The starting design is an 83-residue minibinder that rests its third and fourth helices against a loop-rich surface of a CVNH domain-containing protein from Rhizobiaceae.

Target: MRSLALFAACGCVSGVSIAAPTFLDGAYGNAEGCIYAKTGESSGADAFFLLNDEGITTATAYCQFEGTAAKTASGFSIRTRCDAEGEVGPKETVALDRSAMGYTIRFNDGTTWGPLSQCRR

Starting design: NSELERLLKTAFESEENMKELKRALKRIARRTKSPEIKRNLKRLARRLRSIMRFYEAGDERIFRHHAKRFERAAQRTLALMNQ

The two are predicted to dock like this:
């Protein structure tokens, strides 16, 4: 019989506070979306876009991200399902394409939103 | 329209109130002759379905965002109806 003595780790709390980097390095949006991201308020202007690690919010839709973003040559891809104007769309993988102007969101049907600029802190 | 104004005041306090508002929007849309107002009322009723799902899901921030924008769109539609 082999006896392996394992070091019992001290009962230290797993207090490793790794600030997991957000895969988007902050929020991206238009003016209304970025004001909302900062303050929780907006003027109610018709155009509203906010992209963050949780999903995409528009004036009438919410596309919640599911799972982990995968790094791509132009940015990221991530699974989402949009709920807009009473309709729940299919699950799909969207592309988040980085450019000098921020991110453009590209859906499977060729629809794009953006480019969305990085929101100021 | 006083019925819509009354229902809007308490719409987002419960799912039942949101359902009542949705029924009123659809009923009034059927009787409305203006194509623009009819489209707006139908769109509002559709948006309320999503908002009720956000409410049920417990997504408080998302629910409040869409409820606030719904209110503003509804007020704009009421203004058109009063012209």
């Amino acid at each position: 019989m082999r006896s392996l003595a394992l070091f019992a780790a001290c009962g230290c709390v797993s207090g490793v506070s790794i600030a997991a980097p957000t895969f988007l390095d902050g929020a991206y949006g238009n003016a209304e979306g970025c004001i909302y991201a900062k303050t929780g308020e907006s003027s109610g202007a018709d155009a509203f876009f906010l992209l963050n690690d949780e999903g995409i919010t528009t004036a009438t839709a919410y596309c919640q991200f599911e799972g982990t973003a995968a790094k791509t040559a132009s940015g990221f891809s991530i699974r989402t399902r949009c709920d807009a104007e009473g309709e729940v769309g299919p699950k799909e993988t969207v592309a988040l394409d980085r450019s000098a102007m921020g991110y453009t969101i590209r859906f499977n049907d060729g629809t794009t939103w953006g480019p969305l600029s990085q929101c100021r802190r | 329209n006083s019925e819509l104004e009354r229902l809007l005041k308490t719409a987002f306090e419960s799912e039942e109130n949101m359902k009542e508002l949705k029924r009123a929007l659809k009923r009034i849309a059927r009787r409305t002759k203006s194509p623009e107002i009819k489209r707006n009322l139908k769109r509002l009723a559709r948006r309320l379905r999503s908002i009720m799902r956000f409410y049920e899901a417990g997504d408080e921030r998302i629910f409040r965002h869409h409820a606030k924008r719904f209110e503003r769109a509804a007020q704009r539609t009421l203004a058109l109806m009063n012209q």

Helix 3 lies along the target's Asp83 to Val88 stretch, where acidic side chains and backbone groups offer polar partners. Helix 4 covers target Tyr36, the loop around Gly44 and the segment from Thr57 to Tyr62. All structures and binding outcomes here are computed, not measured. Each design mutates the baseline, meaning the best binder so far, and is compared with it.

## Design 1: S50K and R61N

Binder Ser50 hydrogen-bonds to target Asp83 and the backbone of Glu85 and Gly86, while binder Arg61 bonds through its backbone to target Tyr36. With lysine and asparagine in their places, predicted binding is far weaker. No reliable complex emerges. Lysine may be too long for the serine's niche, though the two mutations cannot be separated here.

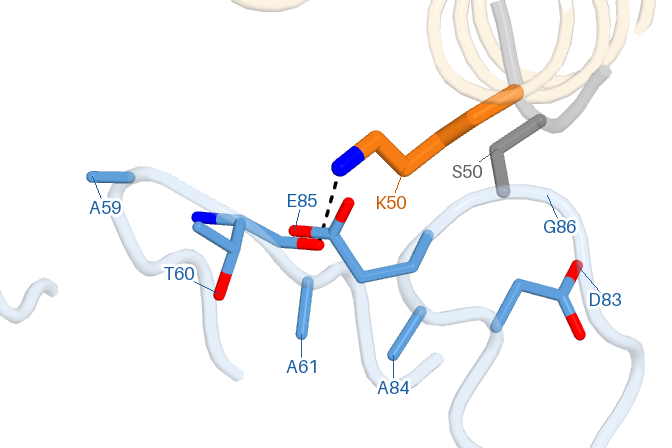
S50K, with the old side chain gray, the new one orange and target residues, including Asp83, Glu85 and Gly86, blue. These views use one predicted model apiece and draw its polar contacts as dashes; only those that persist from model to model count as bonds in the text.

## Design 2: S50A and R69Q

Alanine removes the Ser50 hydroxyl, and glutamine replaces binder Arg69, which bonds to the backbone of target Gly44 and Ala45 and leans on Ala59. The pair is predicted to be deleterious. Ala50 only grazes target Asp83 and Gly86, whereas Gln69 keeps most of arginine's contacts and bonds to target Ser42. The missing hydroxyl therefore seems the likelier cause.

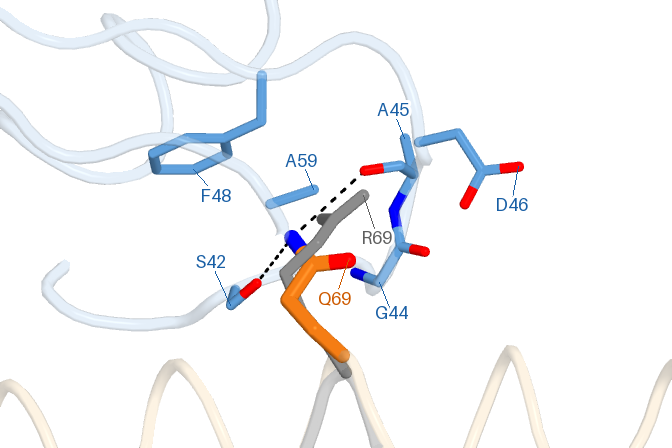
R69Q beside target Ser42, Gly44, Ala45 and Ala59.

## Design 3: R72E

Binder Arg72 bonds to the backbone of target Ser42 and Ser43 and rests on Gly44. Reversing its charge is predicted to be neutral, and the baseline stays. Glu72 hardly reaches the loop, and binder Arg76 loses its salt bridge to target Asp46. These contacts may be dispensable, or offset by a new bond from binder Arg69 to target Ser42.

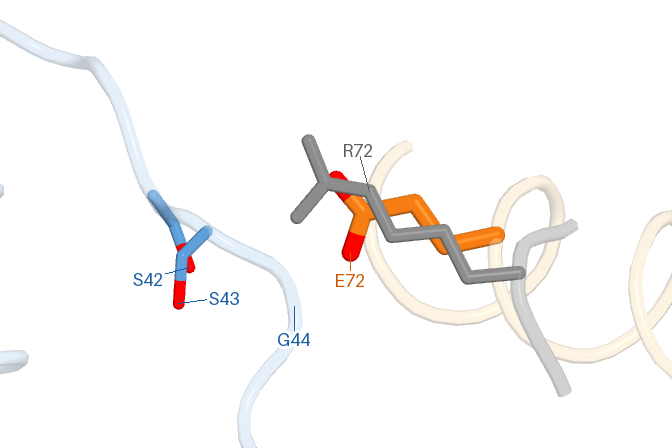
R72E next to target Ser42, Ser43 and Gly44.

## Design 4: R49L and S50R

Leucine replaces binder Arg49, which bonds to the target's Gly86 backbone and pairs with Glu87, while arginine takes Ser50's place beside target Asp83. Predicted binding is much weaker, with no dependable placement of the binder. Arginine might seem suited to this acidic patch, but probably lacks room at position 50.

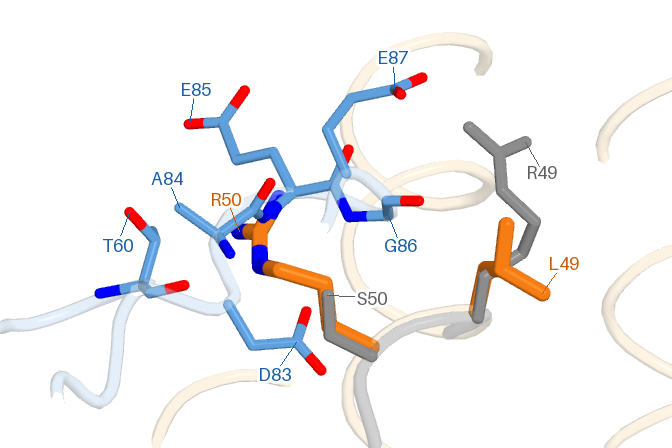
R49L and S50R laid onto the baseline's pose, near target Asp83, Gly86 and Glu87.

## Design 5: S50Y

Here Ser50 alone changes, so the hydroxyl that bonded to the target's Asp83 to Gly86 stretch now sits on a large ring. This is predicted to be strongly deleterious, and the binding mode becomes uncertain. A hydroxyl apparently helps here only when held close to the helix.

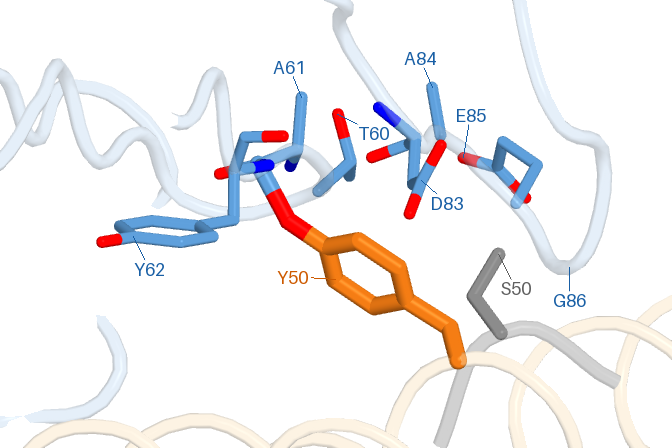
S50Y among target Tyr62, Asp83, Glu85 and Gly86.

## Design 6: F54V

Binder Phe54 lies against target Tyr62 and Asp83. Shrinking it to valine makes predicted binding far weaker and leaves no trustworthy interface. Valine is still hydrophobic, but probably cannot reproduce the ring's broad contact, and it is less suited to a helix.

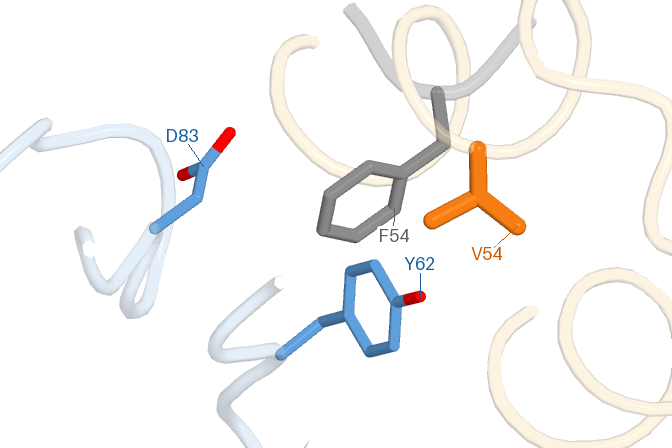
F54V opposite target Tyr62 and Asp83.

## Design 7: R47M and S50T

Methionine replaces binder Arg47, which rests on target Thr60 and Glu85, and threonine adds a methyl group where Ser50 meets target Asp83. The combination is predicted to be highly deleterious, without a settled complex. Even one methyl may crowd position 50, although losing Arg47 could also be responsible.

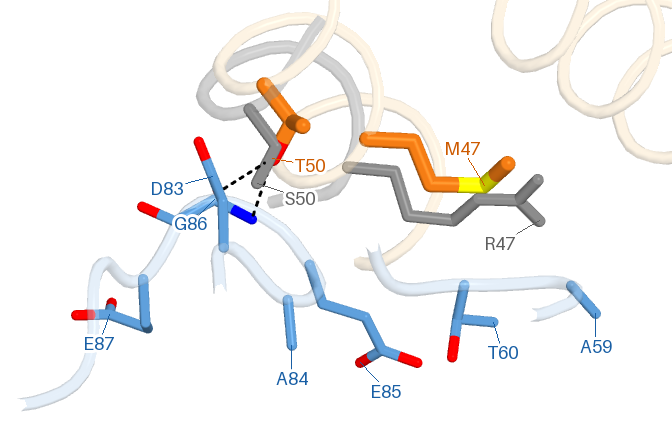
R47M and S50T near target Thr60, Asp83 and Glu85.

## Design 8: F54V and K68Y

Valine again replaces the Phe54 ring that contacts target Tyr62, and tyrosine replaces binder Lys68, the salt-bridge partner of target Glu41. Predicted binding is far weaker, and the docking is unresolved. F54V did this alone, so all we learn about Tyr68 is that it offers no rescue.

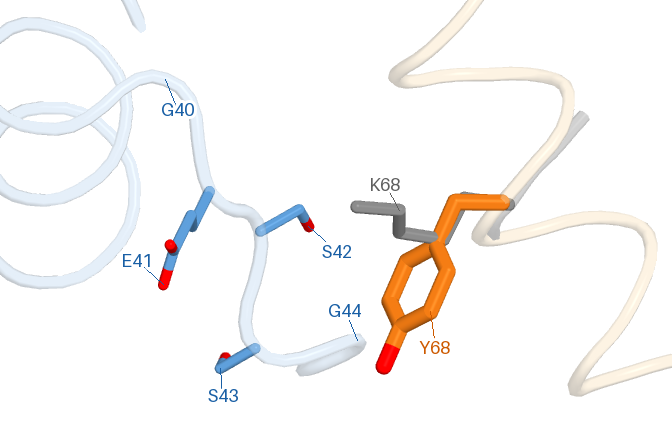
K68Y alongside target Gly40 to Gly44.

## Design 9: R72K

Lysine preserves the positive charge of Arg72, which bonds to the backbone of target Ser42 and Ser43. Predicted binding is essentially unchanged, and the mutation is not kept. Lys72 makes the same backbone bonds, but since glutamate was also tolerated, this position probably contributes little.

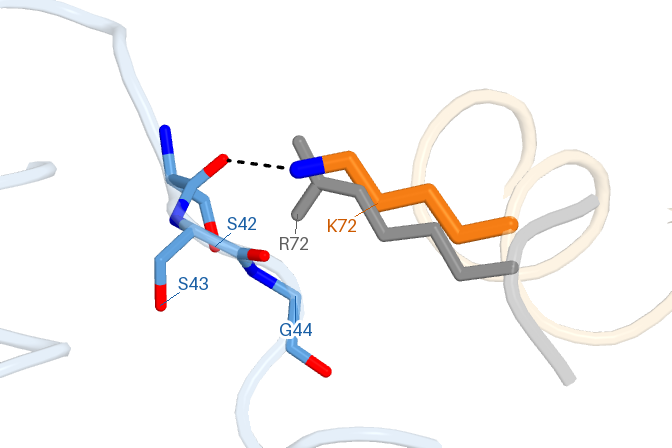
R72K beside target Ser42, Ser43 and Gly44.

## Design 10: R53L

Binder Arg53 forms a salt bridge with target Asp83, bonds to the Gly86 backbone and lies against Val88. Leucine here is predicted to be strongly deleterious. The complex is too uncertain to inspect, but leucine can make neither polar interaction, which likely explains the loss.

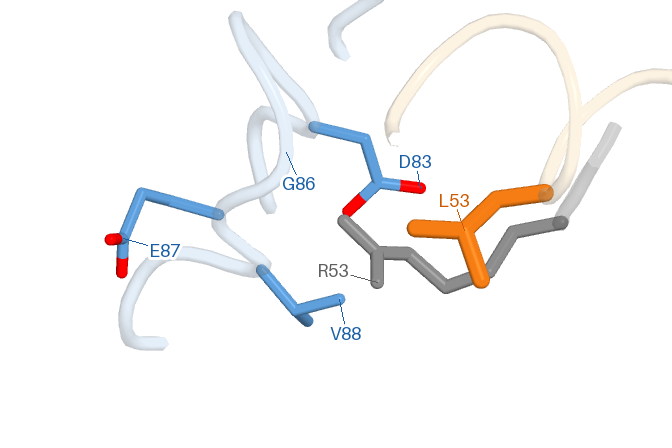
R53L facing target Asp83, Gly86 and Val88.

## Design 11: H66N

Binder His66 bonds to the backbone of target Ala59 and Ala61 while nestling against Thr60. With asparagine, predicted binding is much weaker, and no clear binding mode remains. Asparagine can also hydrogen-bond, so the reach and shape of the ring presumably matter.

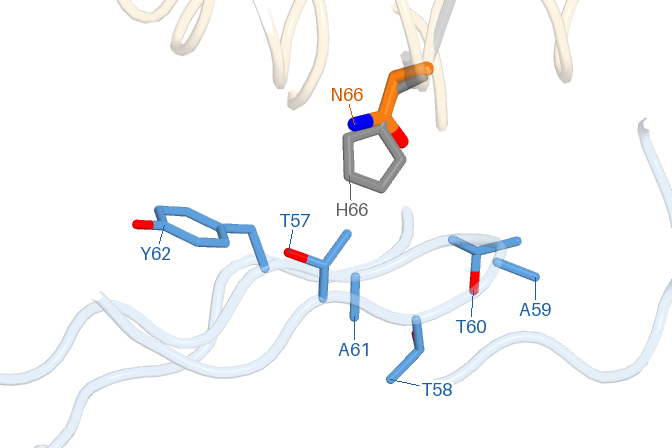
H66N against the target segment from Thr57 to Tyr62.

## Design 12: R49K and M52I

Lysine replaces Arg49, which engages target Gly86 and Glu87, and isoleucine replaces binder Met52, which has no consistent target contact. Together they are predicted to be beneficial, and both enter the baseline. Lys49 still touches target Gly86 but lacks arginine's hydrogen bond and salt bridge, and Ile52 stays off the interface. Helix 4 also loses polar contacts, so the contacts do not explain the gain, and neither mutation can take sole credit.

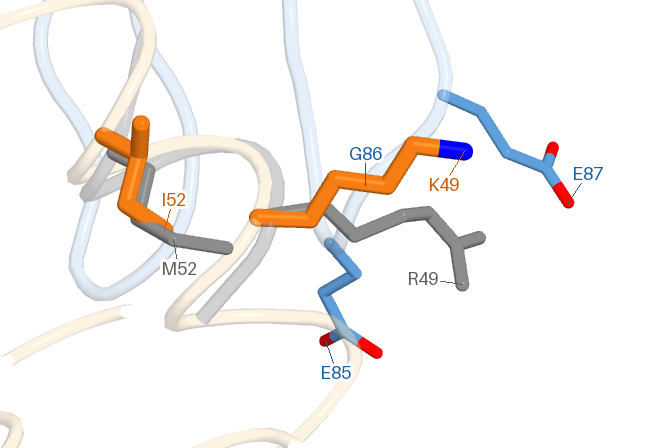
R49K and M52I with target Glu85, Gly86 and Glu87.

## Design 13: R61K

In this baseline, Arg61 only brushes target Tyr36, Ala37, Leu50 and Asn52. Predicted binding is stronger with lysine, which is carried forward. Lys61 just grazes target Tyr36, and binder Lys68 regains its salt bridge to target Glu41. A slimmer side chain may fit this edge more easily, though the contacts give little evidence.

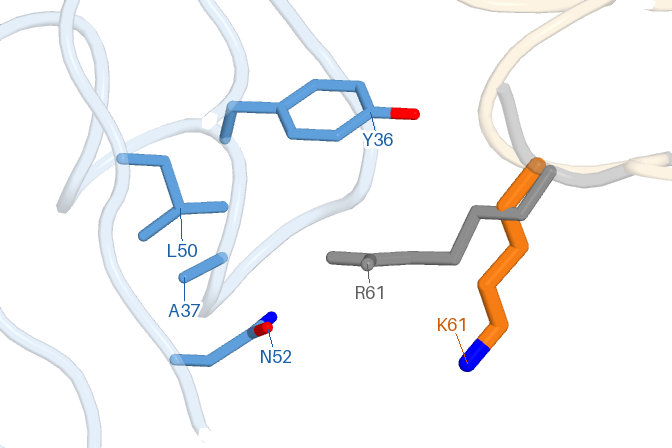
R61K near target Tyr36, Ala37, Leu50 and Asn52.

## Design 14: F54K

Lysine puts a positive charge where Phe54 meets target Tyr62 and Asp83. The swap is predicted to be severely deleterious, and the binder cannot be placed reliably. As with valine, lost ring packing is the likely cause, and the nearby aspartate apparently cannot compensate.

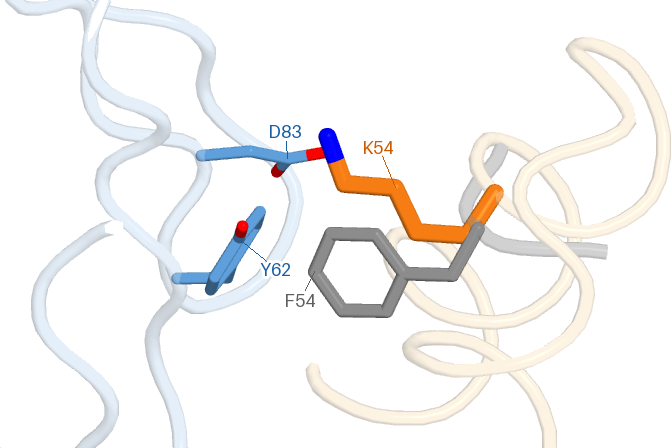
F54K beside target Tyr62 and Asp83.

## Design 15: R53T and F54Y

Threonine replaces Arg53, the partner of target Asp83, and the Phe54 ring against target Tyr62 gains a hydroxyl. Predicted binding is far weaker, with no convincing complex. Given R53L, losing arginine could suffice, so tyrosine's own effect remains unknown.

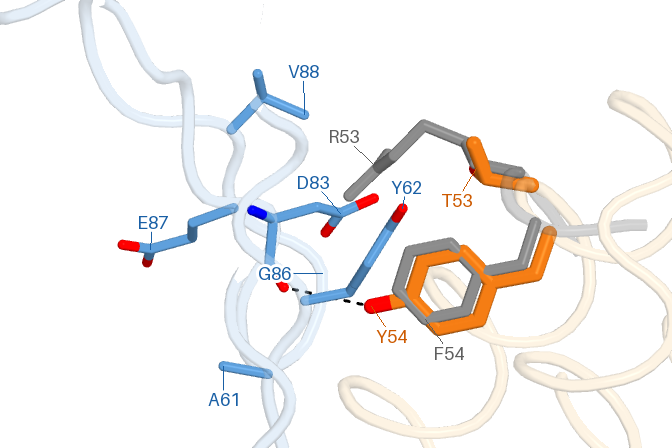
R53T and F54Y near target Tyr62, Asp83 and Val88.

## Design 16: R53N and I62H

Asparagine replaces Arg53 opposite target Asp83 and Gly86, and histidine replaces binder Ile62, which touches target Tyr62. The mutations are predicted to be strongly deleterious, leaving the interface undefined. Asparagine probably lacks the necessary charge and reach, while the histidine's share cannot be isolated.

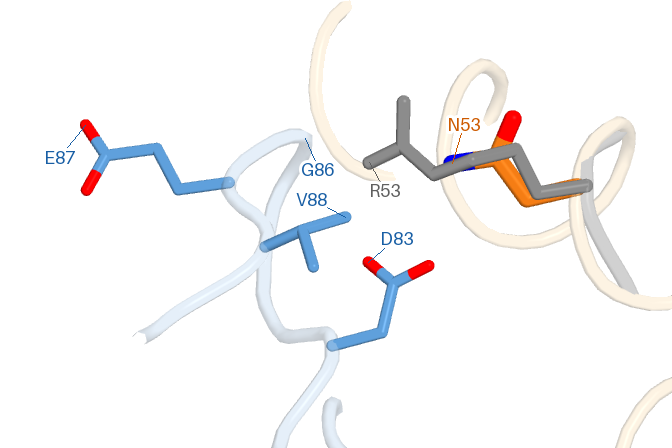
R53N laid onto the baseline's pose, with target Asp83, Gly86 and Val88.

## Design 17: R69V

Arg69 now hydrogen-bonds to target Ser42 and the backbone of Gly44 and Ala45, and lies against Gly44 and Ala59. With valine, predicted binding is far stronger, and this becomes the baseline. Val69 keeps the packing without the hydrogen bonds. Binder His65 gains a bond to target Ser42, and binder Lys68 trades target Glu41 for Ser43. A compact nonpolar group plausibly suits this glycine and alanine surface, avoiding the cost of immobilizing and partly burying arginine.

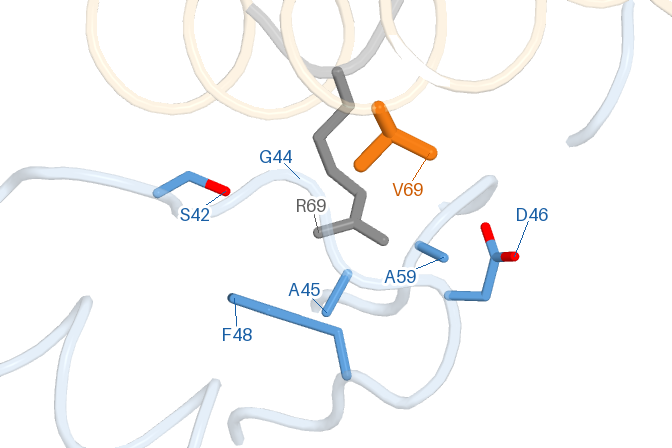
R69V beside target Gly44, Ala45, Phe48 and Ala59.

## Design 18: H65Y

Binder His65 sits among target Tyr36, Phe48 and Thr57, bonding to Ser42 and the Thr58 backbone. Tyrosine is predicted to be highly deleterious. It still occupies the site, but loses both hydrogen bonds and the Tyr36 contact, suggesting that the pocket needs histidine's smaller ring and its nitrogens.

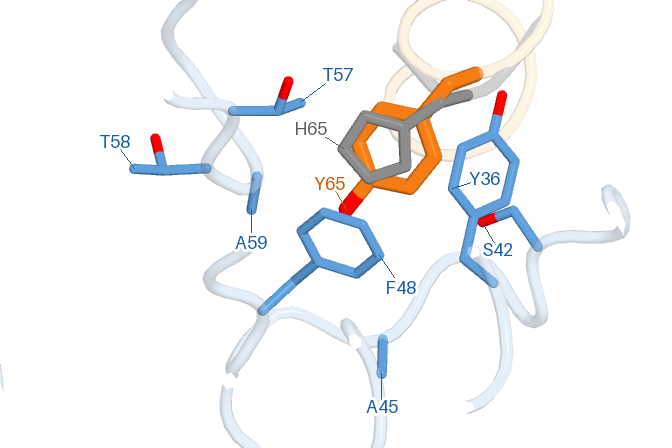
H65Y among target Tyr36, Ser42, Phe48, Thr57 and Thr58.

## Design 19: K68E

Binder Lys68 currently rests on target Ser43 and Gly44. Switching to glutamate gives weaker predicted binding, so lysine stays. Glu68 still touches the target loop at Ser42 and Gly44, and the penalty may come from repulsion by nearby target Glu41.

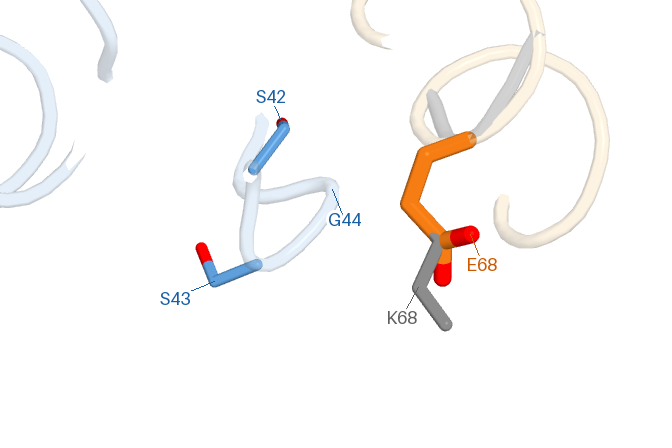
K68E next to target Ser42, Ser43 and Gly44.

## What this target wants

The best of the series is design 17, carrying R49K, M52I, R61K and R69V. Its interface is confidently modelled, and its predicted binding is far stronger than the starting design's.

Final design: NSELERLLKTAFESEENMKELKRALKRIARRTKSPEIKRNLKRLARRLKSIIRFYEAGDEKIFRHHAKVFERAAQRTLALMNQ

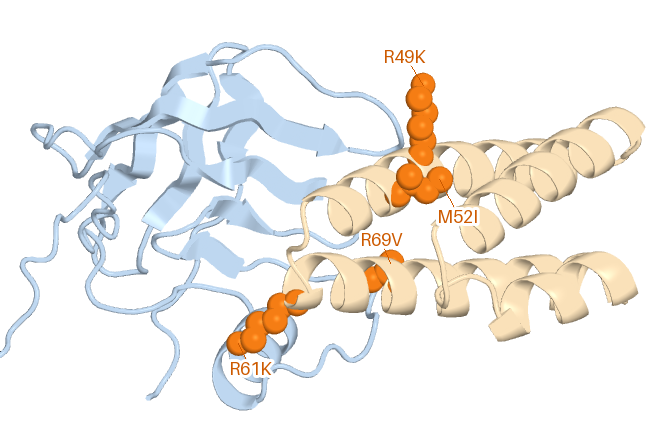
The final complex, with the target pale blue, the binder pale orange and side chains that differ from the start as orange spheres.

On helix 3, the predictions favor a small hydrogen-bonding serine at 50 and a long, positive arginine at 53, both engaging target Asp83 and the adjoining loop backbone, plus phenylalanine at 54 against target Tyr62. On helix 4, they favor histidines at 65 and 66, bonded to the target backbone between Thr58 and Ala61, and a compact valine at 69 over target Gly44 and Ala59. Lysine is preferred to arginine at 61, Lys49 and Ile52 are supported only as a pair, and position 72 tolerates either charge.

The predictions argue against bulk at 50, shorter uncharged residues at 53, losing the ring at 54, replacing either histidine and placing a negative charge at 68.